Side-chain replacements in a nanobody against an MmcQ/YjbR family protein

Our target is an MmcQ/YjbR family DNA-binding protein from Phenylobacterium.

Target sequence: MTSDEFRALVLSFPDVEEGFNMASVVFKANGKVVARLLSQTEAMLAGMTYDERELLLESRPEVFRITPHYKDYRGVIARLAPLDSDTCRLLLERRWREAAPKSLVKAFDAAKERDRGSPA

Starting nanobody, numbered sequentially like the target: QVQLQESGGGLVQAGGSLRLSCAASGRTEGMDAFGWFRQAPGKEREFVAAVNWNGESTYNADSVKGRFTISRDNAKNTVSLQMNSLKPEDTAVYYCAALRLNFRRYPLELYWGQGTQVTVSS

The two are predicted to dock like this:
């Protein structure tokens, strides 16, 4: 996916705020980092345990990597080009659900049920 | 609905060897990676080694490089950890883990075994 597609996808989640710090674009929900756009080719996806990251790095090494700078942060770096949009959406949603207030998550789920169950 | 069962733990003298095995059963299709972790009493769980699903790529933690080898056995759904030149600091409960990414609607699934005790006496 492209960096523009990534940005649009992250901002599609309710109450995600875009900012800029530490030389990168940062996306937050409820004051918590959901993701960073590190460059036109790489993003950081927050909300992973170190155990998950260790196996994720081995599962798809062409997509996922880590640097010494992010080693002690609960996240992983993804190369955007080989990252498929469905995988990206699901990982972002998982982190967003963790970060956002429960009432907002419930409202999000209610809206999804209406859209999936729309009468013909 | 994946079950992981470790075997091969036990008591061994320093400098000795052990081979751990992990059998996966249940709905194992679409697994992306397997790994071994360990936890010593009073310490946080730490990564030991990982292998991708097809066995072509492996990675070891620095603390075990050159001593431990993760591999897939010829039998499918089985992962092994060969532990050589064992040291007392390798004493821990060893856990098998399996990762599945973007299978159906679940973006990331991490499964754990029950653990097997490895004790290295000096």
């Amino acid at each position: 996916m492209t960096s523009d597609e990534f940005r649009a996808l992250v901002l599609s989640f309710p109450d995600v705020e875009e900012g800029f710090n530490m030389a990168s674009v940062v996306f937050k929900a409820n004051g918590k980092v959901v993701a960073r756009l590190l460059s036109q080719t790489e993003a950081m996806l927050a909300g992973m345990t170190y155990d998950e990251r260790e196996l994720l790095l081995e599962s798809r090494p062409e997509v996922f990597r880590i640097t010494p700078h992010y080693k002690d942060y609960r996240g992983v770096i993804a190369r955007l080009a080989p990252l498929d949009s469905d995988t990206c959406r699901l990982l972002l949603e998982r982190r967003w659900r963790e970060a956002a207030p429960k009432s907002l998550v419930k409202a999000f789920d209610a809206a999804k049920e209406r859209d999936r169950g729309s009468p013909a | 609905q994946v079950q992981l069962q470790e075997s091969g733990g036990g008591l061994v003298q320093a400098g000795g060897s052990l081979r751990l095995s992990c059998a996966a059963s249940g709905r194992t299709e679409g697994m992306d990676a397997f790994g071994w972790f360990r936890q010593a009493p009073g310490k946080e769980r730490e990564f030991v080694a990982a292998v991708n699903w097809n066995g072509e790529s492996t990675y070891n933690a620095d603390s075990v490089k050159g001593r431990f080898t993760i591999s897939r056995d010829n039998a499918k759904n089985t992962v092994s950890l060969q532990m050589n030149s064992l040291k007392p600091e390798d004493t821990a409960v060893y856990y098998c883990a399996a990762l599945r990414l973007n299978f159906r609607r679940y973006p990331l699934e991490l499964y754990w075994g029950q653990g097997t005790q490895v004790t290295v006496s000096s």

Every structure and binding change here is a computed prediction, not an experimental observation.

We begin with S to I at binder position 57, and the predicted verdict is no real change in binding. Serine hydrogen-bonds to target E58, whereas isoleucine, having no hydroxyl, can only rest against it. Binder L99 also picks up target E52. The starting design remains our parent, the best so far.

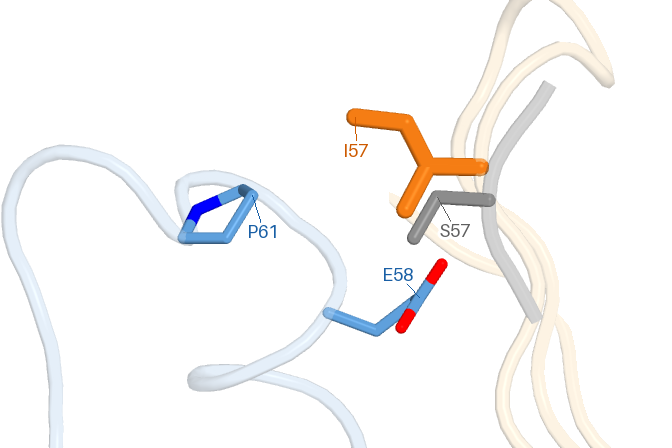
S to I at position 57, with the old side chain gray, the new one orange, and target E58 and P61 blue. Each close-up shows one of several predicted models, with close polar atoms joined by dashes; only those that persist from model to model count as bonds in the text.

Set against the parent, N to H at position 102 is predicted to be about equivalent. In this CDR3 position, histidine keeps asparagine's hydrogen bond to target T87 and also lies against D86 and L90. The broader contact brings no clear benefit, so we keep the parent.

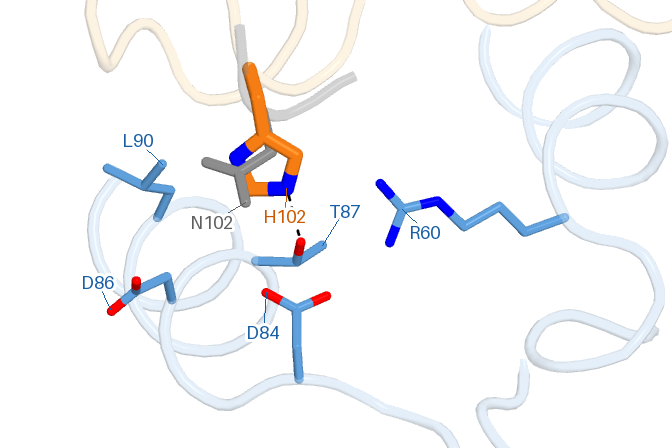
N to H at position 102, with target D86, T87 and L90.

With T to S at position 58, predicted affinity increases. This CDR2 residue hydrogen-bonds to target E58 through its backbone both before and after, so the contacts don't explain why losing a methyl group helps. This variant becomes the parent.

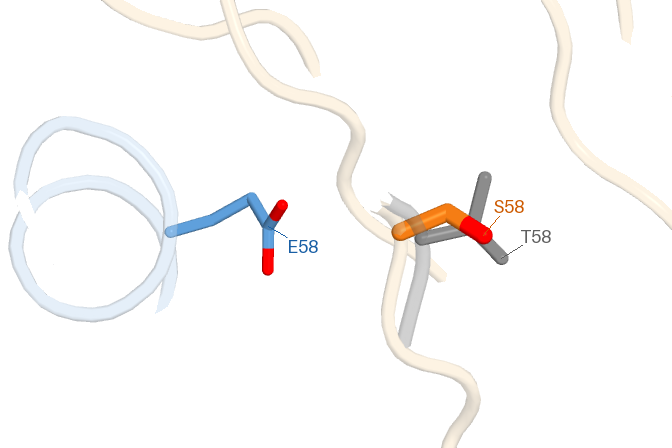
T to S at binder position 58, with target E58.

Next come D to Y at position 32 and A to G at position 97, and modelled binding is badly impaired. In the parent, D32 of CDR1 sits against target S59, and A97 of CDR3 grazes target L55. The variant cannot be placed reliably, leaving no new contacts to interpret.

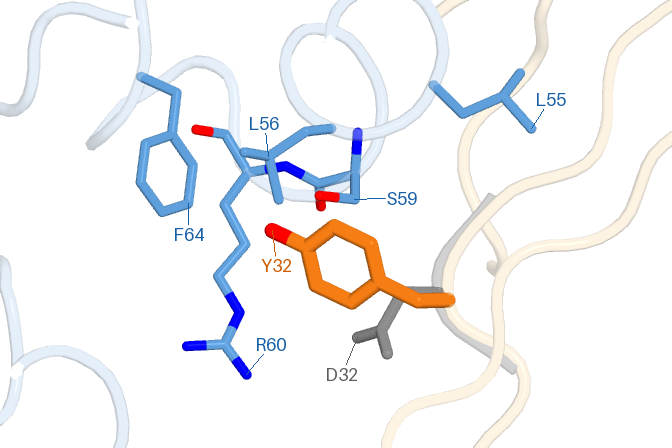
D to Y at position 32, overlaid on the parent's pose, with target L55, S59 and R60.

The variant with L to K at position 101 and P to G at position 107 is expected to bind far less tightly than the parent. Binder L101 nestles among target L56, R60, F64, T87 and L91, while binder P107 meets target L90 and R94. No dependable pose emerges. A charge in that largely hydrophobic patch could be costly, as could a looser CDR3.

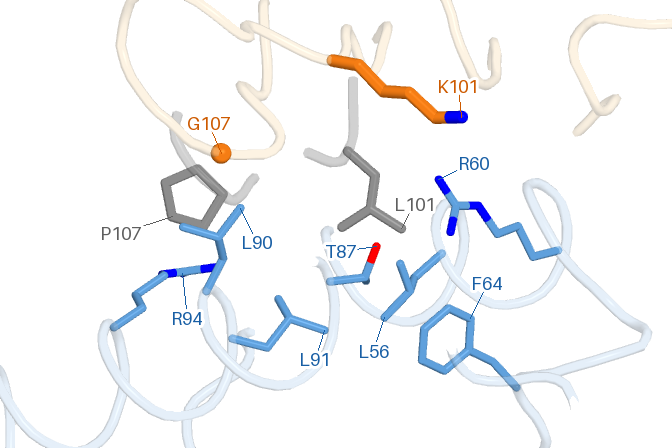
L to K at position 101 and P to G at position 107, on the parent's pose, with target L56, F64, L90 and R94.

If we introduce L to V at position 99 and L to S at position 108, the prediction is a large impairment. Between them, these CDR3 leucines cover target E52, L55, L56 and L91. The variant's placement is uncertain, but shorter side chains plausibly leave that surface poorly covered. We cannot apportion the blame.

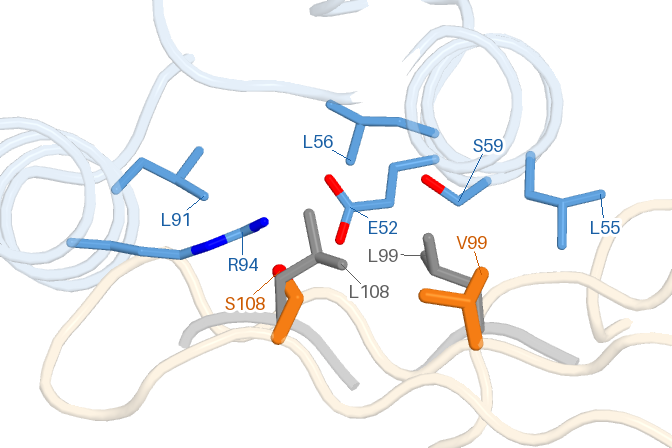
L to V at position 99 and L to S at position 108, on the parent's pose, with target E52, L55, L56 and L91.

Relative to the parent, D to N at position 32 with S to N at position 57 is computed to be far worse. The original residues touch target S59 and hydrogen-bond to target E58, respectively. Asparagine keeps both sites polar, though it removes aspartate's charge, and no trustworthy arrangement of the complex results.

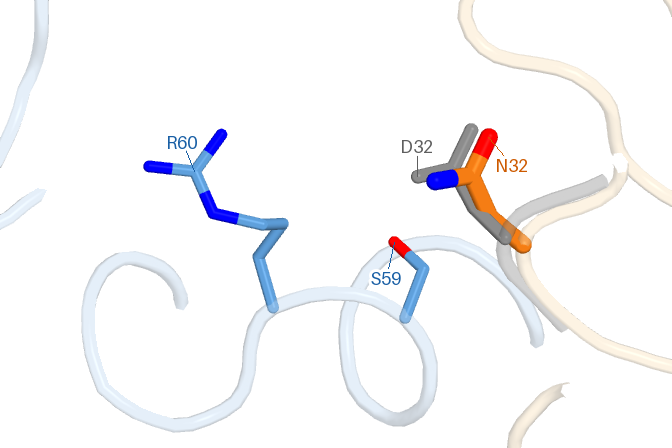
D to N at position 32, with target S59 and R60.

Following G to D at position 30 and N to D at position 102, predicted affinity falls sharply. Binder position 30 makes no lasting contact either way. Binder D102 loses the hydrogen bond to target T87 and only brushes L90. Binder P107 also leaves target L90, while binder L110 gains target L55. Added negative charge may be unwelcome opposite this acidic surface, but neither replacement is tested alone.

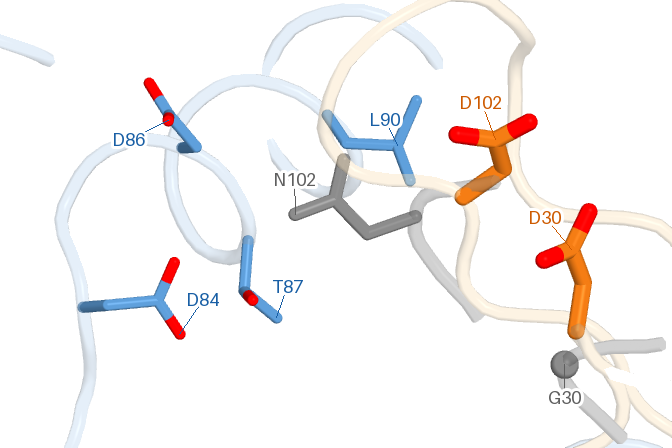
G to D at position 30 and N to D at position 102, with target D84, D86, T87 and L90.

As for D to L at position 32, predicted binding is severely impaired, with no reliable pose. Here the loss belongs to a single replacement. Binder D32 touches target S59, next to R60, so its negative charge may matter. That would also fit the tyrosine and asparagine variants.

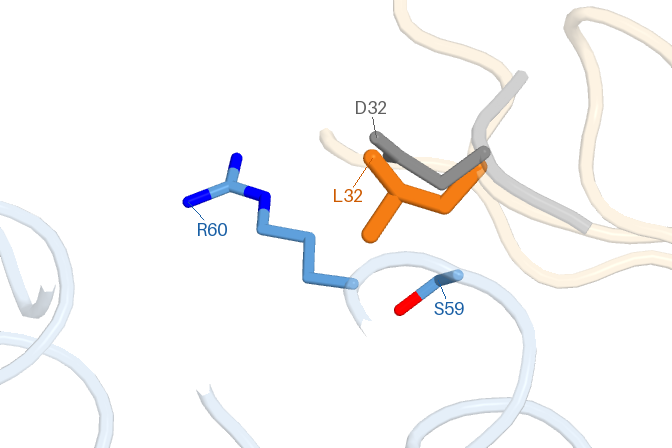
D to L at position 32, on the parent's pose, with target S59 and R60.

The variant carrying N to Y at position 52 and P to Q at position 107 is predicted to bind less tightly. Binder N52 simply leans on target E58, whereas tyrosine also covers S59 and the residue gains hydrogen bonds to both. Binder Q107, however, gives up proline's packing against target L90 and R94. Binder F103 gains target T87, and binder Y106 gains target R89 and L90. New contacts evidently don't guarantee a better design.

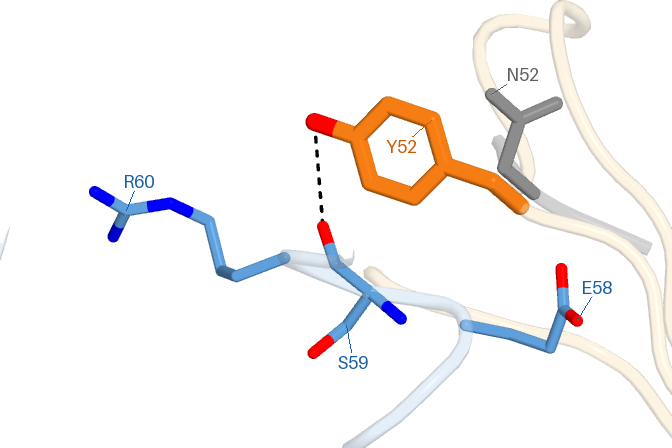
N to Y at position 52, with target E58, S59 and R60.

If we make N to D at position 102 and P to R at position 107, the predicted verdict is improvement. The hydrogen bond to target T87 and proline's packing go, and both new residues merely skim target L90. Binder L101, F103 and Y106 gain target L90, T87 and R89, respectively, while binder L108 loses target L91. Aspartate at 102 fared badly with a different partner, so perhaps arginine balances its charge, or CDR3 settles more favorably. We carry both replacements forward.

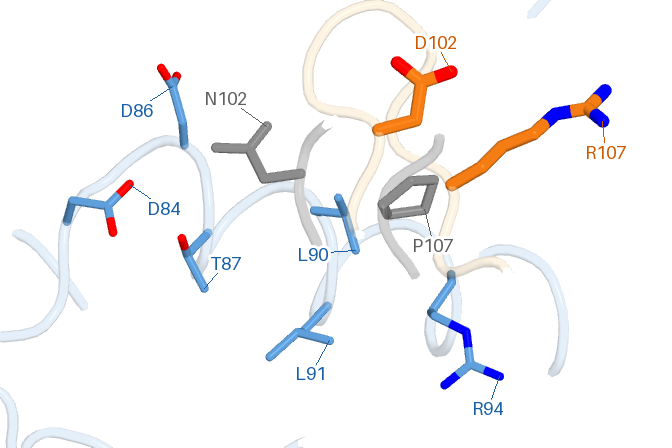
N to D at position 102 and P to R at position 107, with target D86, T87, L90 and R94.

Against this new parent, F to Y at position 103 is computed to be roughly equivalent. Either ring lies on target D86, T87 and L90. Tyrosine adds a hydrogen bond to T87, which may only repay the cost of taking its hydroxyl out of water. The parent stands.

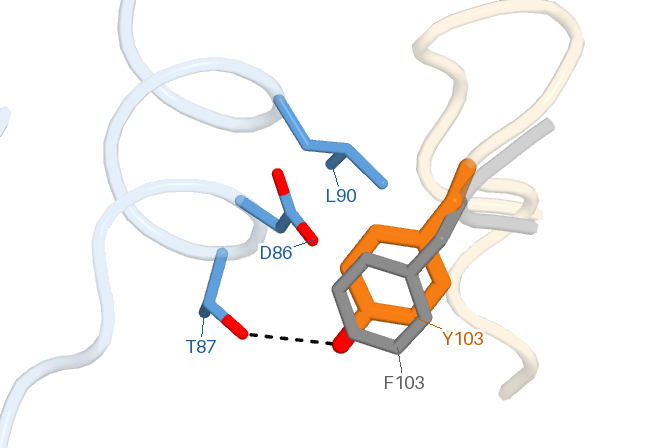
F to Y at position 103, with target D86, T87 and L90.

With Y to T at position 59 and F to Y at position 103 together, predicted affinity rises. Binder Y59 hardly reaches target E54 and E58, whereas the compact threonine hydrogen-bonds to E58 through both backbone and side chain. Binder Y103 again bonds to target T87. Since that replacement alone made little difference, the gain points to T59, by itself or in concert with Y103. Both enter the parent.

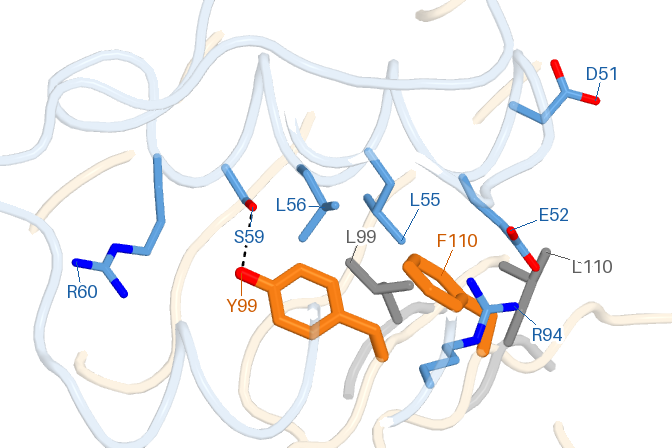
L to Y at position 99 and L to F at position 110, with target E52, L55, L56, S59 and R94.

One further variant belongs just before that pair in the order, and is compared with the parent still carrying Y59 and F103. It has L to Y at position 99 and L to F at position 110, and modelled binding is greatly impaired. Binder Y99 keeps target L55 and L56 and hydrogen-bonds to S59. Binder F110 presses on target E52, L56 and R94, where leucine made only glancing contacts. Despite other gains, binder A33 loses target L55 and S59, and binder S57 loses its bond to target E58. The larger rings may shift the interface, and neither is kept.

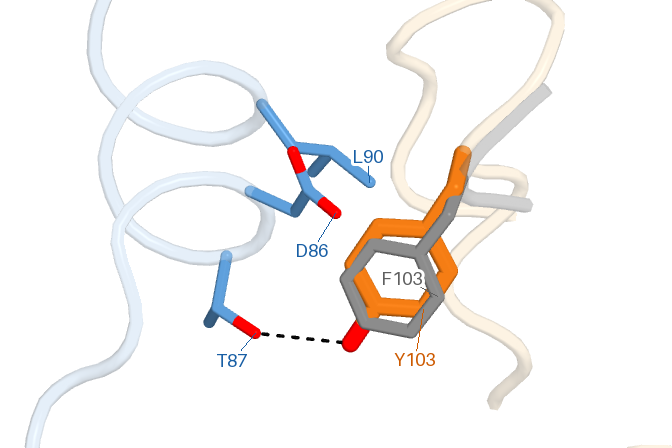
F to Y at position 103 in the paired variant, with target D86, T87 and L90.

Returning to the parent with T59 and Y103, the variant with R to H at position 107 and L to M at position 108 is expected to bind about as tightly. Histidine, like arginine, only grazes target L90. Methionine retains leucine's contacts with target E52 and R94 and extends to L56 and L91. A flexible hydrophobic chain seems tolerated, but the parent stays.

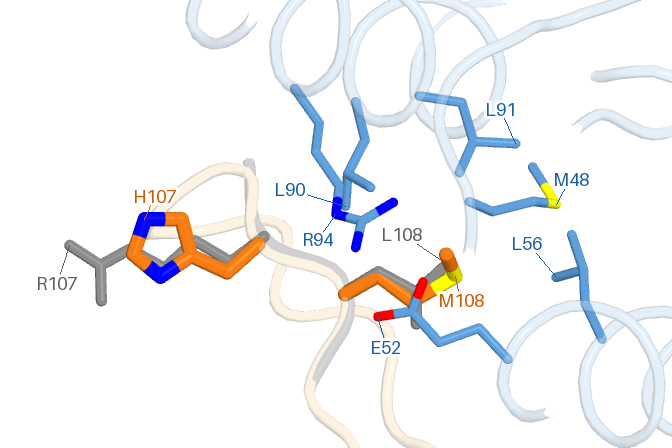
R to H at position 107 and L to M at position 108, with target E52, L56, L90, L91 and R94.

If we introduce A to G at position 33 and F to R at position 34, the prediction is a large loss. Binder A33 fits against target L55 and S59, which glycine scarcely reaches. Position 34 stays marginal to target L55, so arginine might instead disturb the nanobody's own packing. Binder D32 gains a salt bridge to target R60, but CDR2's hold on target E58 thins, and binder L101 leaves target L56.

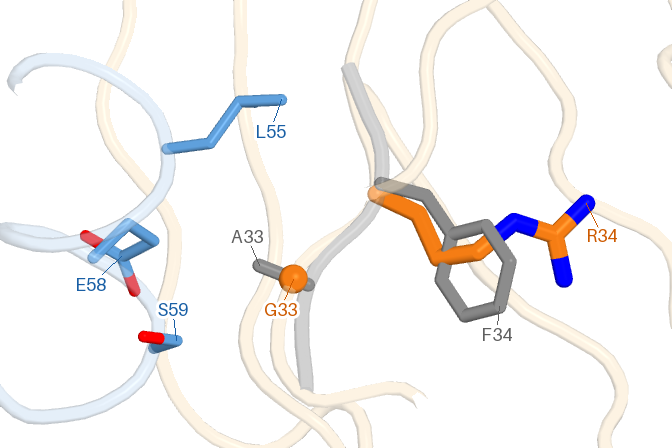
A to G at position 33 and F to R at position 34, with target L55, E58 and S59.

The best design therefore carries S58, T59, D102, Y103 and R107. It is predicted to bind far better than the start, with a confidently modelled interface.

Final sequence: QVQLQESGGGLVQAGGSLRLSCAASGRTEGMDAFGWFRQAPGKEREFVAAVNWNGESSTNADSVKGRFTISRDNAKNTVSLQMNSLKPEDTAVYYCAALRLDYRRYRLELYWGQGTQVTVSS

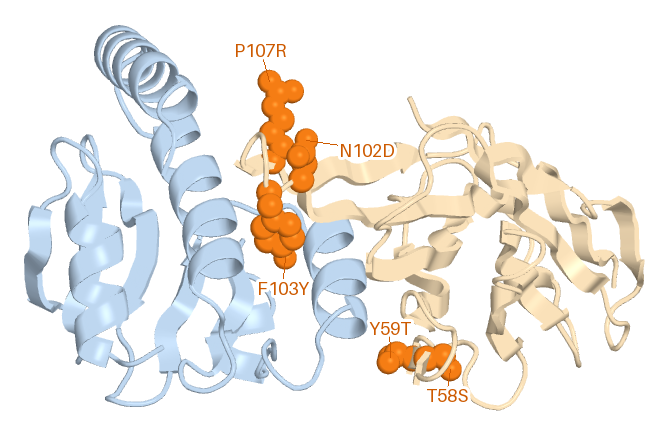
The final complex, with the target pale blue, the binder pale orange, and side chains that differ from the start as orange spheres.

So what does this target want? Around target E58, the predictions favor small hydroxyl-bearing residues at binder positions 58 and 59, while position 57 also tolerates isoleucine. Over target E52, L55 and L56, they favor alanine at binder position 33 and leucines at 99, 101, 108 and 110, with methionine acceptable at 108. Aromatic rings at binder positions 103 and 106 cover the target helix from D86 to E93. The binder's framework, never varied here, meets target D51 with F37, W112 and a salt bridge from R45.

The predictions also favor keeping binder D32. They discourage shrinking, charging or enlarging the CDR3 leucines, and disturbing binder positions 33 and 34, though that evidence comes from paired replacements. An added hydrogen bond is not enough on its own to predict tighter binding.